Designing a helical minibinder against a Deinococcus UspA domain

A helix uses most of its backbone hydrogen-bonding groups internally, so a helical binder facing an exposed strand must answer that strand with side chains while also covering the nonpolar surface nearby. This site, on a UspA domain-containing protein from Deinococcus, posed that problem for a 72-residue minibinder. All structures and binding outcomes here are predictions, with no experimental data behind them.

Target sequence: MMTHILVATDFNLCSLLAVQHTFNLTRALGGHVTLLHVRETENDDGEPAAVLLQKLGRQARRTPECVVRPCGADVAAVILQVANDLEAELIVMGAHGRQEAPHPVLGRTVQQVMRAAVVPVQVVPGTLKLPHPGGRWQVLVGS

Starting binder: QEAYFLLLLYYFRQSDRPGESLKEARREFKKARKANKKAVDNGGSEEEIFEANAKFIAAWIVFRERRRRERQ

Modelled complex:
């Protein structure tokens, strides 16, 4: 039975740590990852979000599905809708969004998702220290 | 912090060991889910919220793996 994990990213440091964490989880649990970006702006001043998601996805053991959605009513609503449509068993998010300073412990979008989600939501802090690739966490996971 | 991440991995590895029954794992998952919600709702400290959330996800992992084993 495969676990389907949805991880949302706005390409800030918290959310990039959340993506890395999710790839580590799927190495241990197996399963499939969907990388979601909810686009809040109409203009793209850099690489398209789909290309950035594909670049992030190259780090995964199994190629994730990469999804870009417009913001619609709000970011949390889109995340919840995508999780429902995909029947995701777990949602992973960074603790904060891009534009929160000074920030509370949890950003508004994360709190909205946690309040409404019918599946577990893992929140990844910006202070999370990822193990070095050849390091001790791989030993603990028992690769 | 490093301790937070190592704690999550430690609990994940516990899911591969004999021990907790499915019934016990379900109970611990529900308890951890409630504790996570309480920490968030009460505006707990950063450490309280992330520790409760990590324990909740770890308990979910254990529960899910015990459920999978019972189906086999």
């Amino acid at each position: 039975m495969m676990t389907h994990i949805l991880v949302a990213t706005d390409f800030n440091l918290c959310s990039l740590l959340a993506v890395q964490h999710t790839f580590n989880l799927t190495r241990a649990l197996g399963g499939h990852v969907t990388l979601l970006h909810v686009r809040e702006t109409e203009n793209d001043d850099g690489e398209p979000a789909a290309v950035l998601l594909q670049k992030l996805g190259r780090q995964a053991r199994r190629t994730p599905e990469c999804v870009v959605r417009p913001c619609g009513a709000d970011v949390a609503a889109v995340i919840l809708q995508v999780a429902n449509d995909l029947e995701a068993e777990l949602i992973v998010m960074g603790a904060h969004g891009r534009q929160e300073a000074p920030h509370p412990v949890l950003g508004r979008t994360v709190q909205q998702v946690m309040r409404a989600a019918v599946v577990p939501v893992q929140v990844v802090p910006g202070t999370l220290k990822l193990p070095h690739p050849g390091g001790r966490w791989q030993v603990l996971v028992g690769s | 912090q490093e301790a937070y991440f190592l704690l999550l991995l430690y609990y994940f590895r516990q899911s591969d060991r004999p021990g907790e029954s499915l019934k016990e794992a379900r109970r611990e998952f529900k308890k951890a889910r409630k504790a996570n919600k309480k920490a968030v709702d009460n505006g707990g400290s950063e450490e309280e919220i992330f520790e409760a959330n990590a324990k909740f996800i770890a308990a979910w992992i254990v529960f899910r793996e015990r459920r999978r084993r019972e189906r086999q």

In the starting model, the binder's first helix lay against target His21, Leu29 and Trp137, while its third ran along the strand containing target Val121 to Val123. Each variant was made from the best design so far, called the parent, and compared with it.

1. Following Phe5→Met/Asn53→Lys, predicted affinity for the target decreased sharply, and no reliable pose emerged. In the parent, binder Phe5 packed against target His21, Pro131 and Trp137, while binder Asn53 hydrogen-bonded to the backbone of target Val121 and Val123. An amide can both donate and accept hydrogen bonds, whereas lysine only donates. That mismatch or the missing ring could have been responsible.

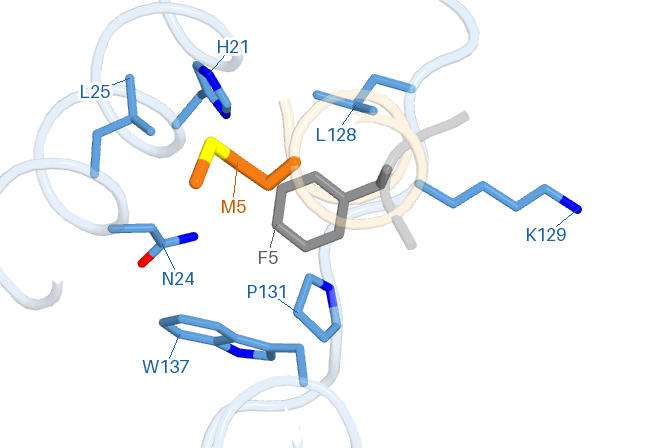
Phe5→Met laid onto the parent's pose near target His21, Pro131 and Trp137, with the old side chain gray, the new one orange and target residues blue. The close-ups each come from a single predicted structure, whose polar contacts are dashed; the text follows the consensus of the predictions, so the two can differ.

2. When Phe12→His/Gly44→Leu/Glu46→Asp was introduced, modelled binding weakened greatly. The more polar His12 only grazed target Leu29, where phenylalanine had packed, and the new loop leucine found no stable partner. Asp46 left target Val105 to hydrogen-bond with Thr127. The binder shifted and its Ile49 also lost Val105, suggesting that the new polar contact was poor compensation for the lost packing.

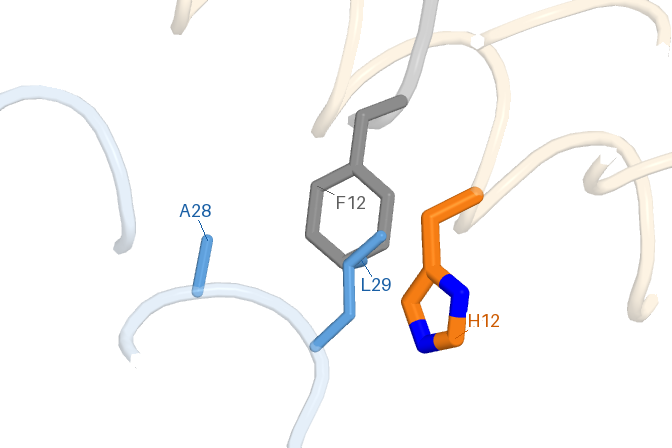
Phe12→His beside target Ala28 and Leu29.

3. The Gln1→Met/Leu6→Phe/Arg71→Phe variant's predicted binding paralleled the parent's. Met1 of the binder settled against target Thr127, which glutamine had only brushed, but neither new phenylalanine made lasting contact. Hydrophobic bulk at these peripheral positions apparently offered little, and the parent was kept.

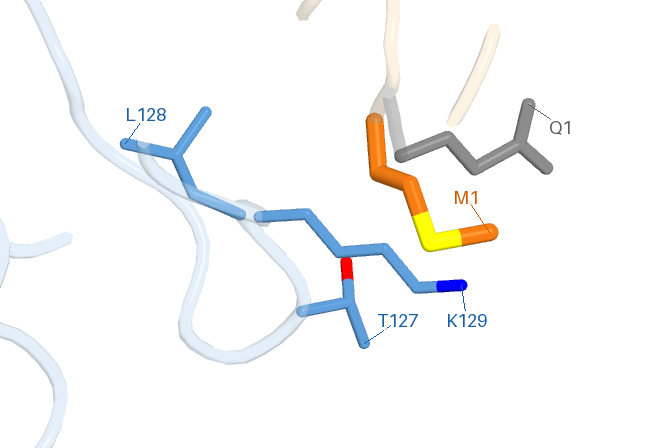
Gln1→Met near target Thr127, Leu128 and Lys129.

4. In terms of predicted binding, Asn53→Asp/Ile57→Leu/Ile61→Val made the binder far inferior to the parent, with no dependable pose. In the parent, binder Ile57 rested on target Gln122 and binder Ile61 just reached target Leu29. Aspartate has asparagine's shape but cannot donate a hydrogen bond, and it would put a negative charge beside the strand's carbonyls. This was a plausible cause, though the other edits could have contributed.

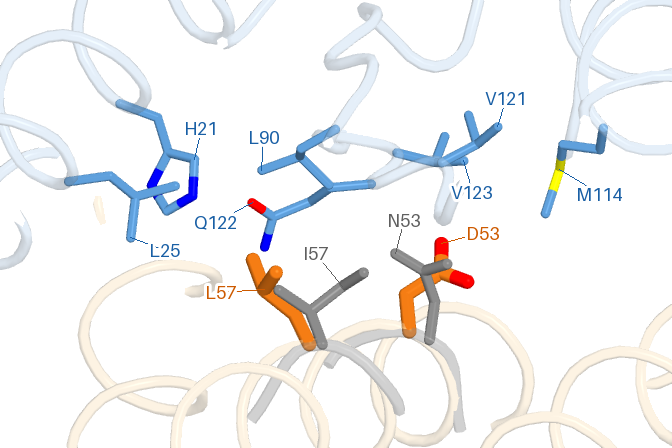
Asn53→Asp and Ile57→Leu laid onto the parent's pose near target Leu90, Val121, Gln122 and Val123.

5. The binder with Gln1→Glu/Glu2→Gln/Ile57→Leu badly underperformed the parent in the prediction. Its Glu1 moved to target Leu17, Gln2 had no steady partner, and Leu57 reached target Leu90 as well as Gln122. In the shifted pose, binder Asp41 gained a salt bridge with target Arg115, but binder Phe5 lost target Pro131 and binder Phe12 lost target Leu29. Leucine at 57 had now appeared in two poor variants, hinting that its branching suited the site less well than isoleucine's.

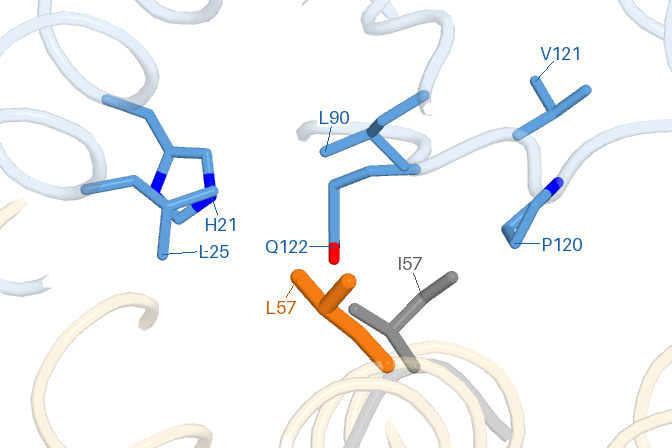
Ile57→Leu beside target Leu90 and Gln122.

6. The computed affinity conferred by Glu2→Asp/Leu6→Asp/Asn53→His trailed the parent's by a wide margin, and the binder could not be placed with confidence. Binder positions 2 and 6 had only skimmed target Lys129 and Leu140, respectively, so suspicion fell on position 53. A rigid imidazole may not reproduce the amide's hydrogen-bond geometry, although the aspartates could also have destabilized the first helix.

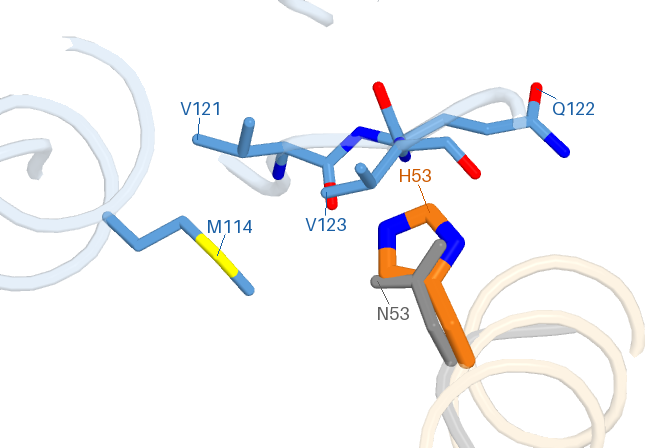
Asn53→His laid onto the parent's pose beside target Val121, Gln122 and Val123.

7. Following Phe50→His/Phe56→Met/Ile61→Leu, predicted affinity increased. Binder Phe50 had covered target Ala95, Val105, Leu106, Val123 and Pro125, whereas histidine kept Pro125 and reached Leu130. Met56 stayed on target Pro120, and Leu61 packed on target Leu29, which isoleucine had scarcely met. As the pose moved, binder Tyr4 gained target His21 and Val124, and binder Phe5 traded target Pro131 for Leu25, although binder Phe12 left Leu29. Better seating of the first helix may explain the gain. This variant became the parent.

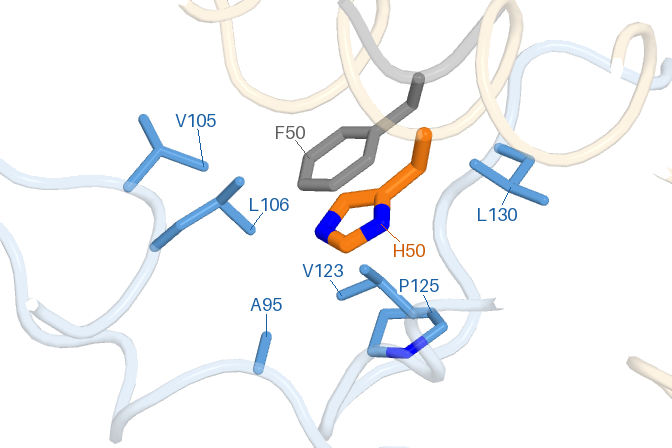
Phe50→His among target Val105, Leu106, Val123, Pro125 and Leu130.

8. With Phe5→Leu/Asn53→Gln introduced, binding was expected to weaken greatly. Gln53 preserved the hydrogen bonds to the backbone of target Val121 and Val123, but Leu5 held only target Leu25, where the ring had also covered His21 and Asn24. Binder Tyr4 lost its hydrogen bond to target Val123 and its packing on Val124 and Pro125. Either the smaller leucine or the longer amide might have unsettled it.

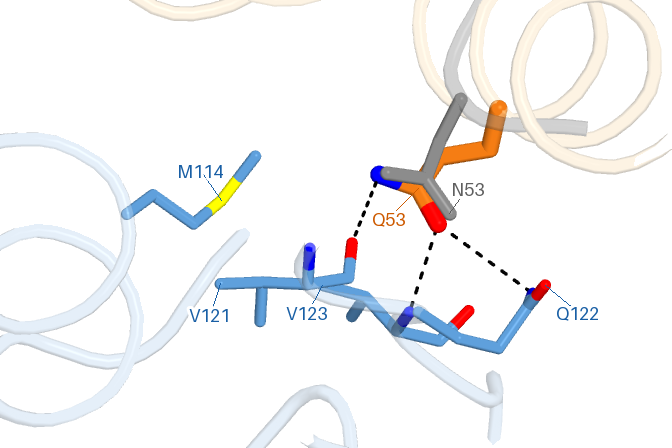
Asn53→Gln beside target Val121, Gln122 and Val123.

9. The Leu9→Val/Tyr10→His/Asn53→Asp variant's modelled binding fell far below the parent's, and its position on the target was unresolved. In the parent, binder Leu9 had no regular contact and binder Tyr10 lay on target Leu140. Aspartate at 53 had now twice accompanied loss of the pose, with different companion edits, strengthening the inference that the target strand needed a neutral partner able to donate hydrogen bonds.

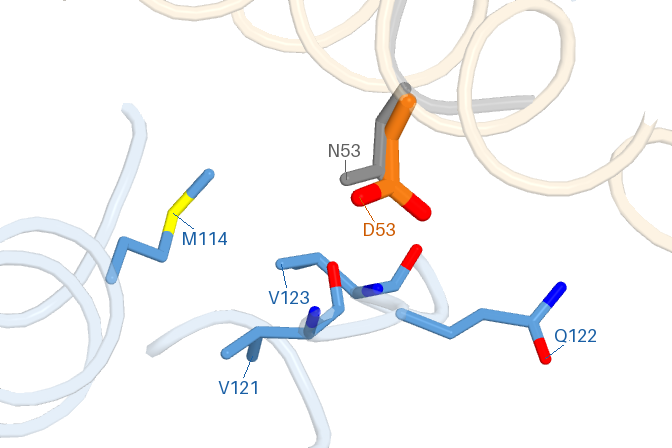
Asn53→Asp laid onto the parent's pose near target Met114, Val121 and Val123.

10. As a predicted binder, Ile49→Met/Trp60→Val was much inferior to the parent and yielded no trustworthy pose. Binder Ile49 had packed against target Val105 and Leu106, and binder Trp60 had spanned target Glu89, Leu90 and Pro120. Valine could hardly cover the area of an indole, and methionine is more flexible than isoleucine, so either edit could have loosened the third helix's hold.

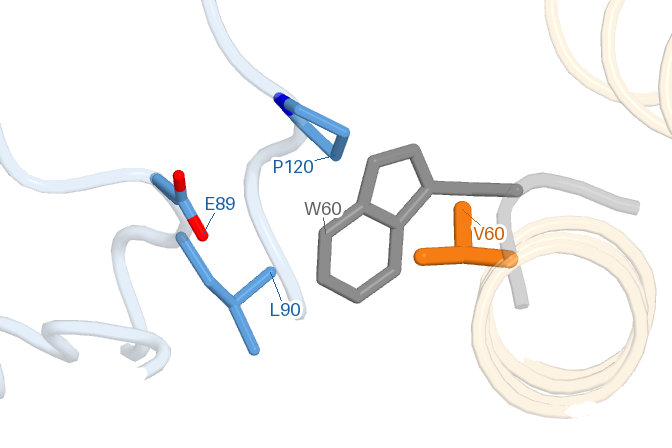
Trp60→Val near target Glu89, Leu90 and Pro120.

11. The binder with Leu9→Asn/Arg64→Lys roughly matched the parent in predicted binding. Position 9 remained out of steady contact. Lys64 gave up arginine's hydrogen bond to target Thr3, instead touching target Met1 and forming a salt bridge with Glu89. The pose shifted, costing binder Tyr4 and Phe5 some packing. Gains and losses may have cancelled, and the parent was retained.

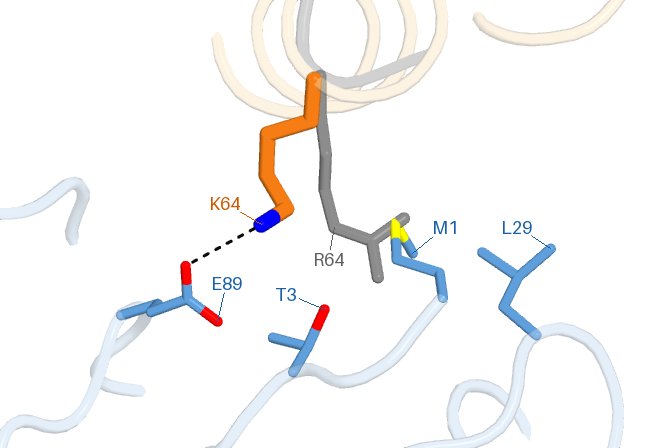
Arg64→Lys near target Met1, Thr3 and Glu89.

12. The predicted affinity conferred by Leu8→Phe/Glu47→Asp/Ile57→Val exceeded the parent's. Phe8 packed against target His21, Leu25 and Gln122, which leucine had only approached. Val57, branched at the beta carbon like isoleucine, stayed on Gln122, while Asp47 had no stable contact. Binder Tyr4 moved its hydrogen bond from the target's Val123 backbone to Gln122, and binder Ala3 gained target Trp137. Filling the space between the target's helix and strand with a ring was the likeliest benefit, though it was not tested alone. All three edits were carried forward.

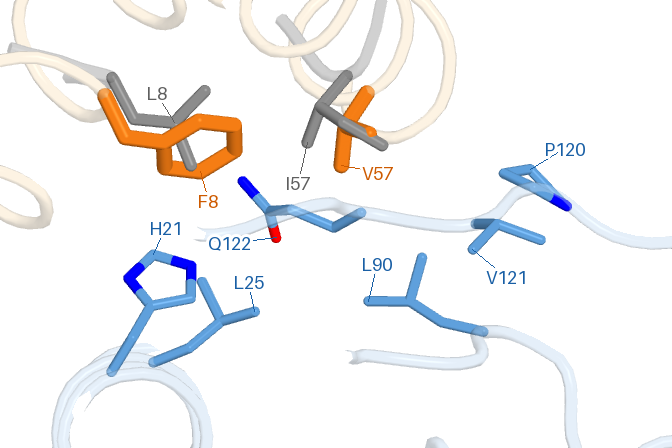
Leu8→Phe and Ile57→Val near target His21, Leu25 and Gln122.

13. Following Tyr4→Phe/Leu7→Ile/Glu46→Thr, computed affinity decreased steeply. Binder Tyr4 had hydrogen-bonded to target Gln122 and packed on His21, Val124 and Pro125, but phenylalanine held none of these. Ile7 made no steady contact, and Thr46 remained on target Val105. The shifted binder gained hydrogen bonds from its Arg33 to the target backbone, while its Phe5 left target Asn24 and Leu25. The tyrosine hydroxyl may therefore have helped anchor the first helix.

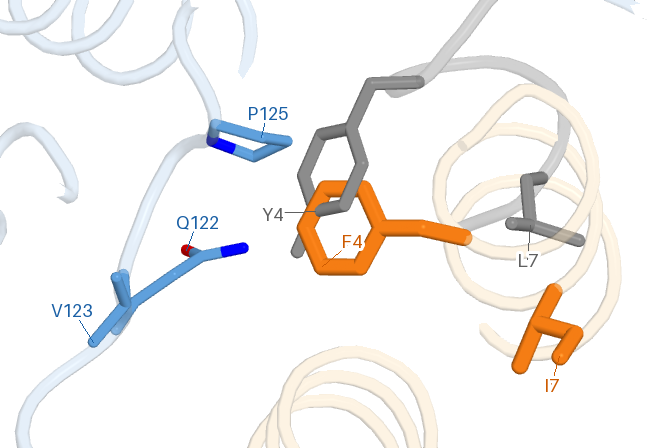
Tyr4→Phe and Leu7→Ile, with the parent laid onto the new pose, near target Gln122, Val123 and Pro125.

14. When Phe5→Leu/Val40→Tyr/Arg68→Ala was introduced, predicted binding weakened severely. Leu5 kept target Asn24 but lost His21 and Leu25, and Ala68 lacked arginine's contact with target Met1. Tyr40 retained target Leu106 and added Arg115. As in variant 8, leucine covered less of the target helix than phenylalanine had, suggesting that hydrophobicity alone was insufficient at position 5.

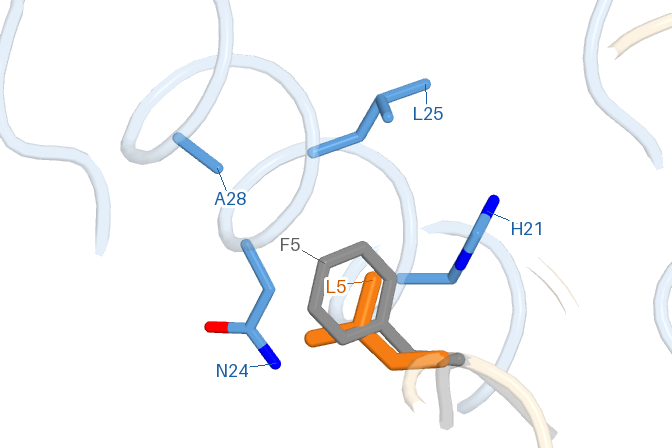
Phe5→Leu beside target His21, Asn24 and Leu25.

15. The Phe5→Met/Leu9→Thr/Ile49→Tyr variant underperformed the parent in modelled binding. Met5 only brushed target Asn24, giving up the ring's packing on His21 and Leu25, and Thr9 stayed clear of the target. Tyr49 kept target Val105 and Leu106 and extended to Met114 and Val123. That broader coverage might explain why the decline was milder than with earlier replacements of binder Phe5.

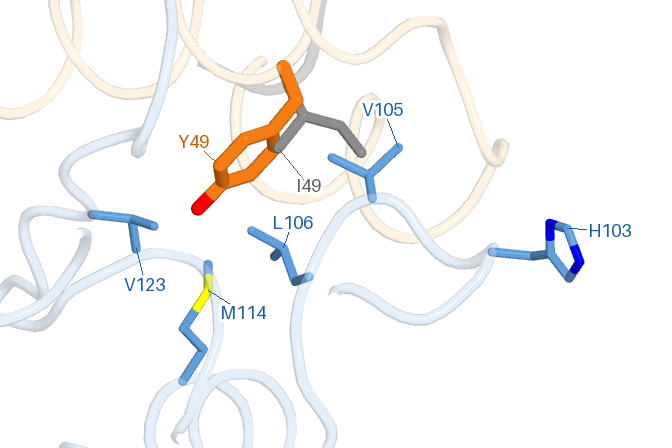
Ile49→Tyr among target Val105, Leu106, Met114 and Val123.

16. In terms of predicted binding, Tyr10→Arg/Arg64→Leu made the binder superior to the parent. Arg10 lost tyrosine's contact with target Val139, and Leu64 merely packed on target Glu89, where arginine had formed a salt bridge and also hydrogen-bonded to Thr3. These local changes did not explain the gain. Elsewhere, binder Trp60 lost some packing, but binder Leu7 replaced Ala3 on target Trp137, binder Phe12 returned to target Leu29, and binder Glu46 paired with target Lys129. Both edits were kept.

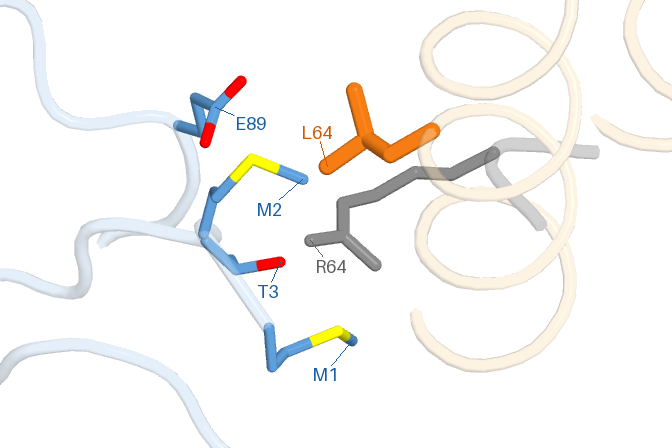
Arg64→Leu near target Met1, Thr3 and Glu89.

Variant 16 was the best design overall, combining the edits of variants 7, 12 and 16. It had a confidently modelled interface and was predicted to bind far better than the starting design.

Final binder: QEAYFLLFLRYFRQSDRPGESLKEARREFKKARKANKKAVDNGGSEDEIHEANAKMVAAWLVFLERRRRERQ

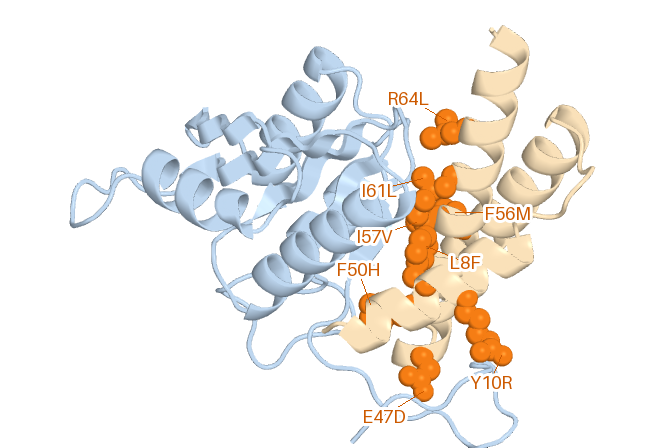
The final complex, with the target pale blue, the binder pale orange and side chains that differ from the start shown as orange spheres.

For this target, the predictions favored aromatic residues on the binder's first helix: Tyr4, with its hydroxyl available to target Gln122, and Phe5 and Phe8 over target His21 and Leu25. On the third helix they favored the short, neutral amide of Asn53 against the backbone of target Val121 and Val123, a strand that binder His50 also hydrogen-bonded to in the final model. Nonpolar support came from binder Ile49 on target Val105 and Leu106, a beta-branched residue at binder position 57 on target Gln122, and binder Met56 and Trp60 on target Pro120. At the rim, binder Glu48 and Glu51 paired with target Arg136, and binder Arg67 and Arg68 with target Glu89, while position 64 needed no charge.

Since edits always came in groups, the cautions remain inferences. The predictions disfavored replacing binder Asn53, removing the ring at 5 or the hydroxyl at 4, placing leucine at 57 and shrinking Trp60. A new hydrogen bond or salt bridge elsewhere seemed a poor trade whenever it came with a loss of the first helix's aromatic packing overall.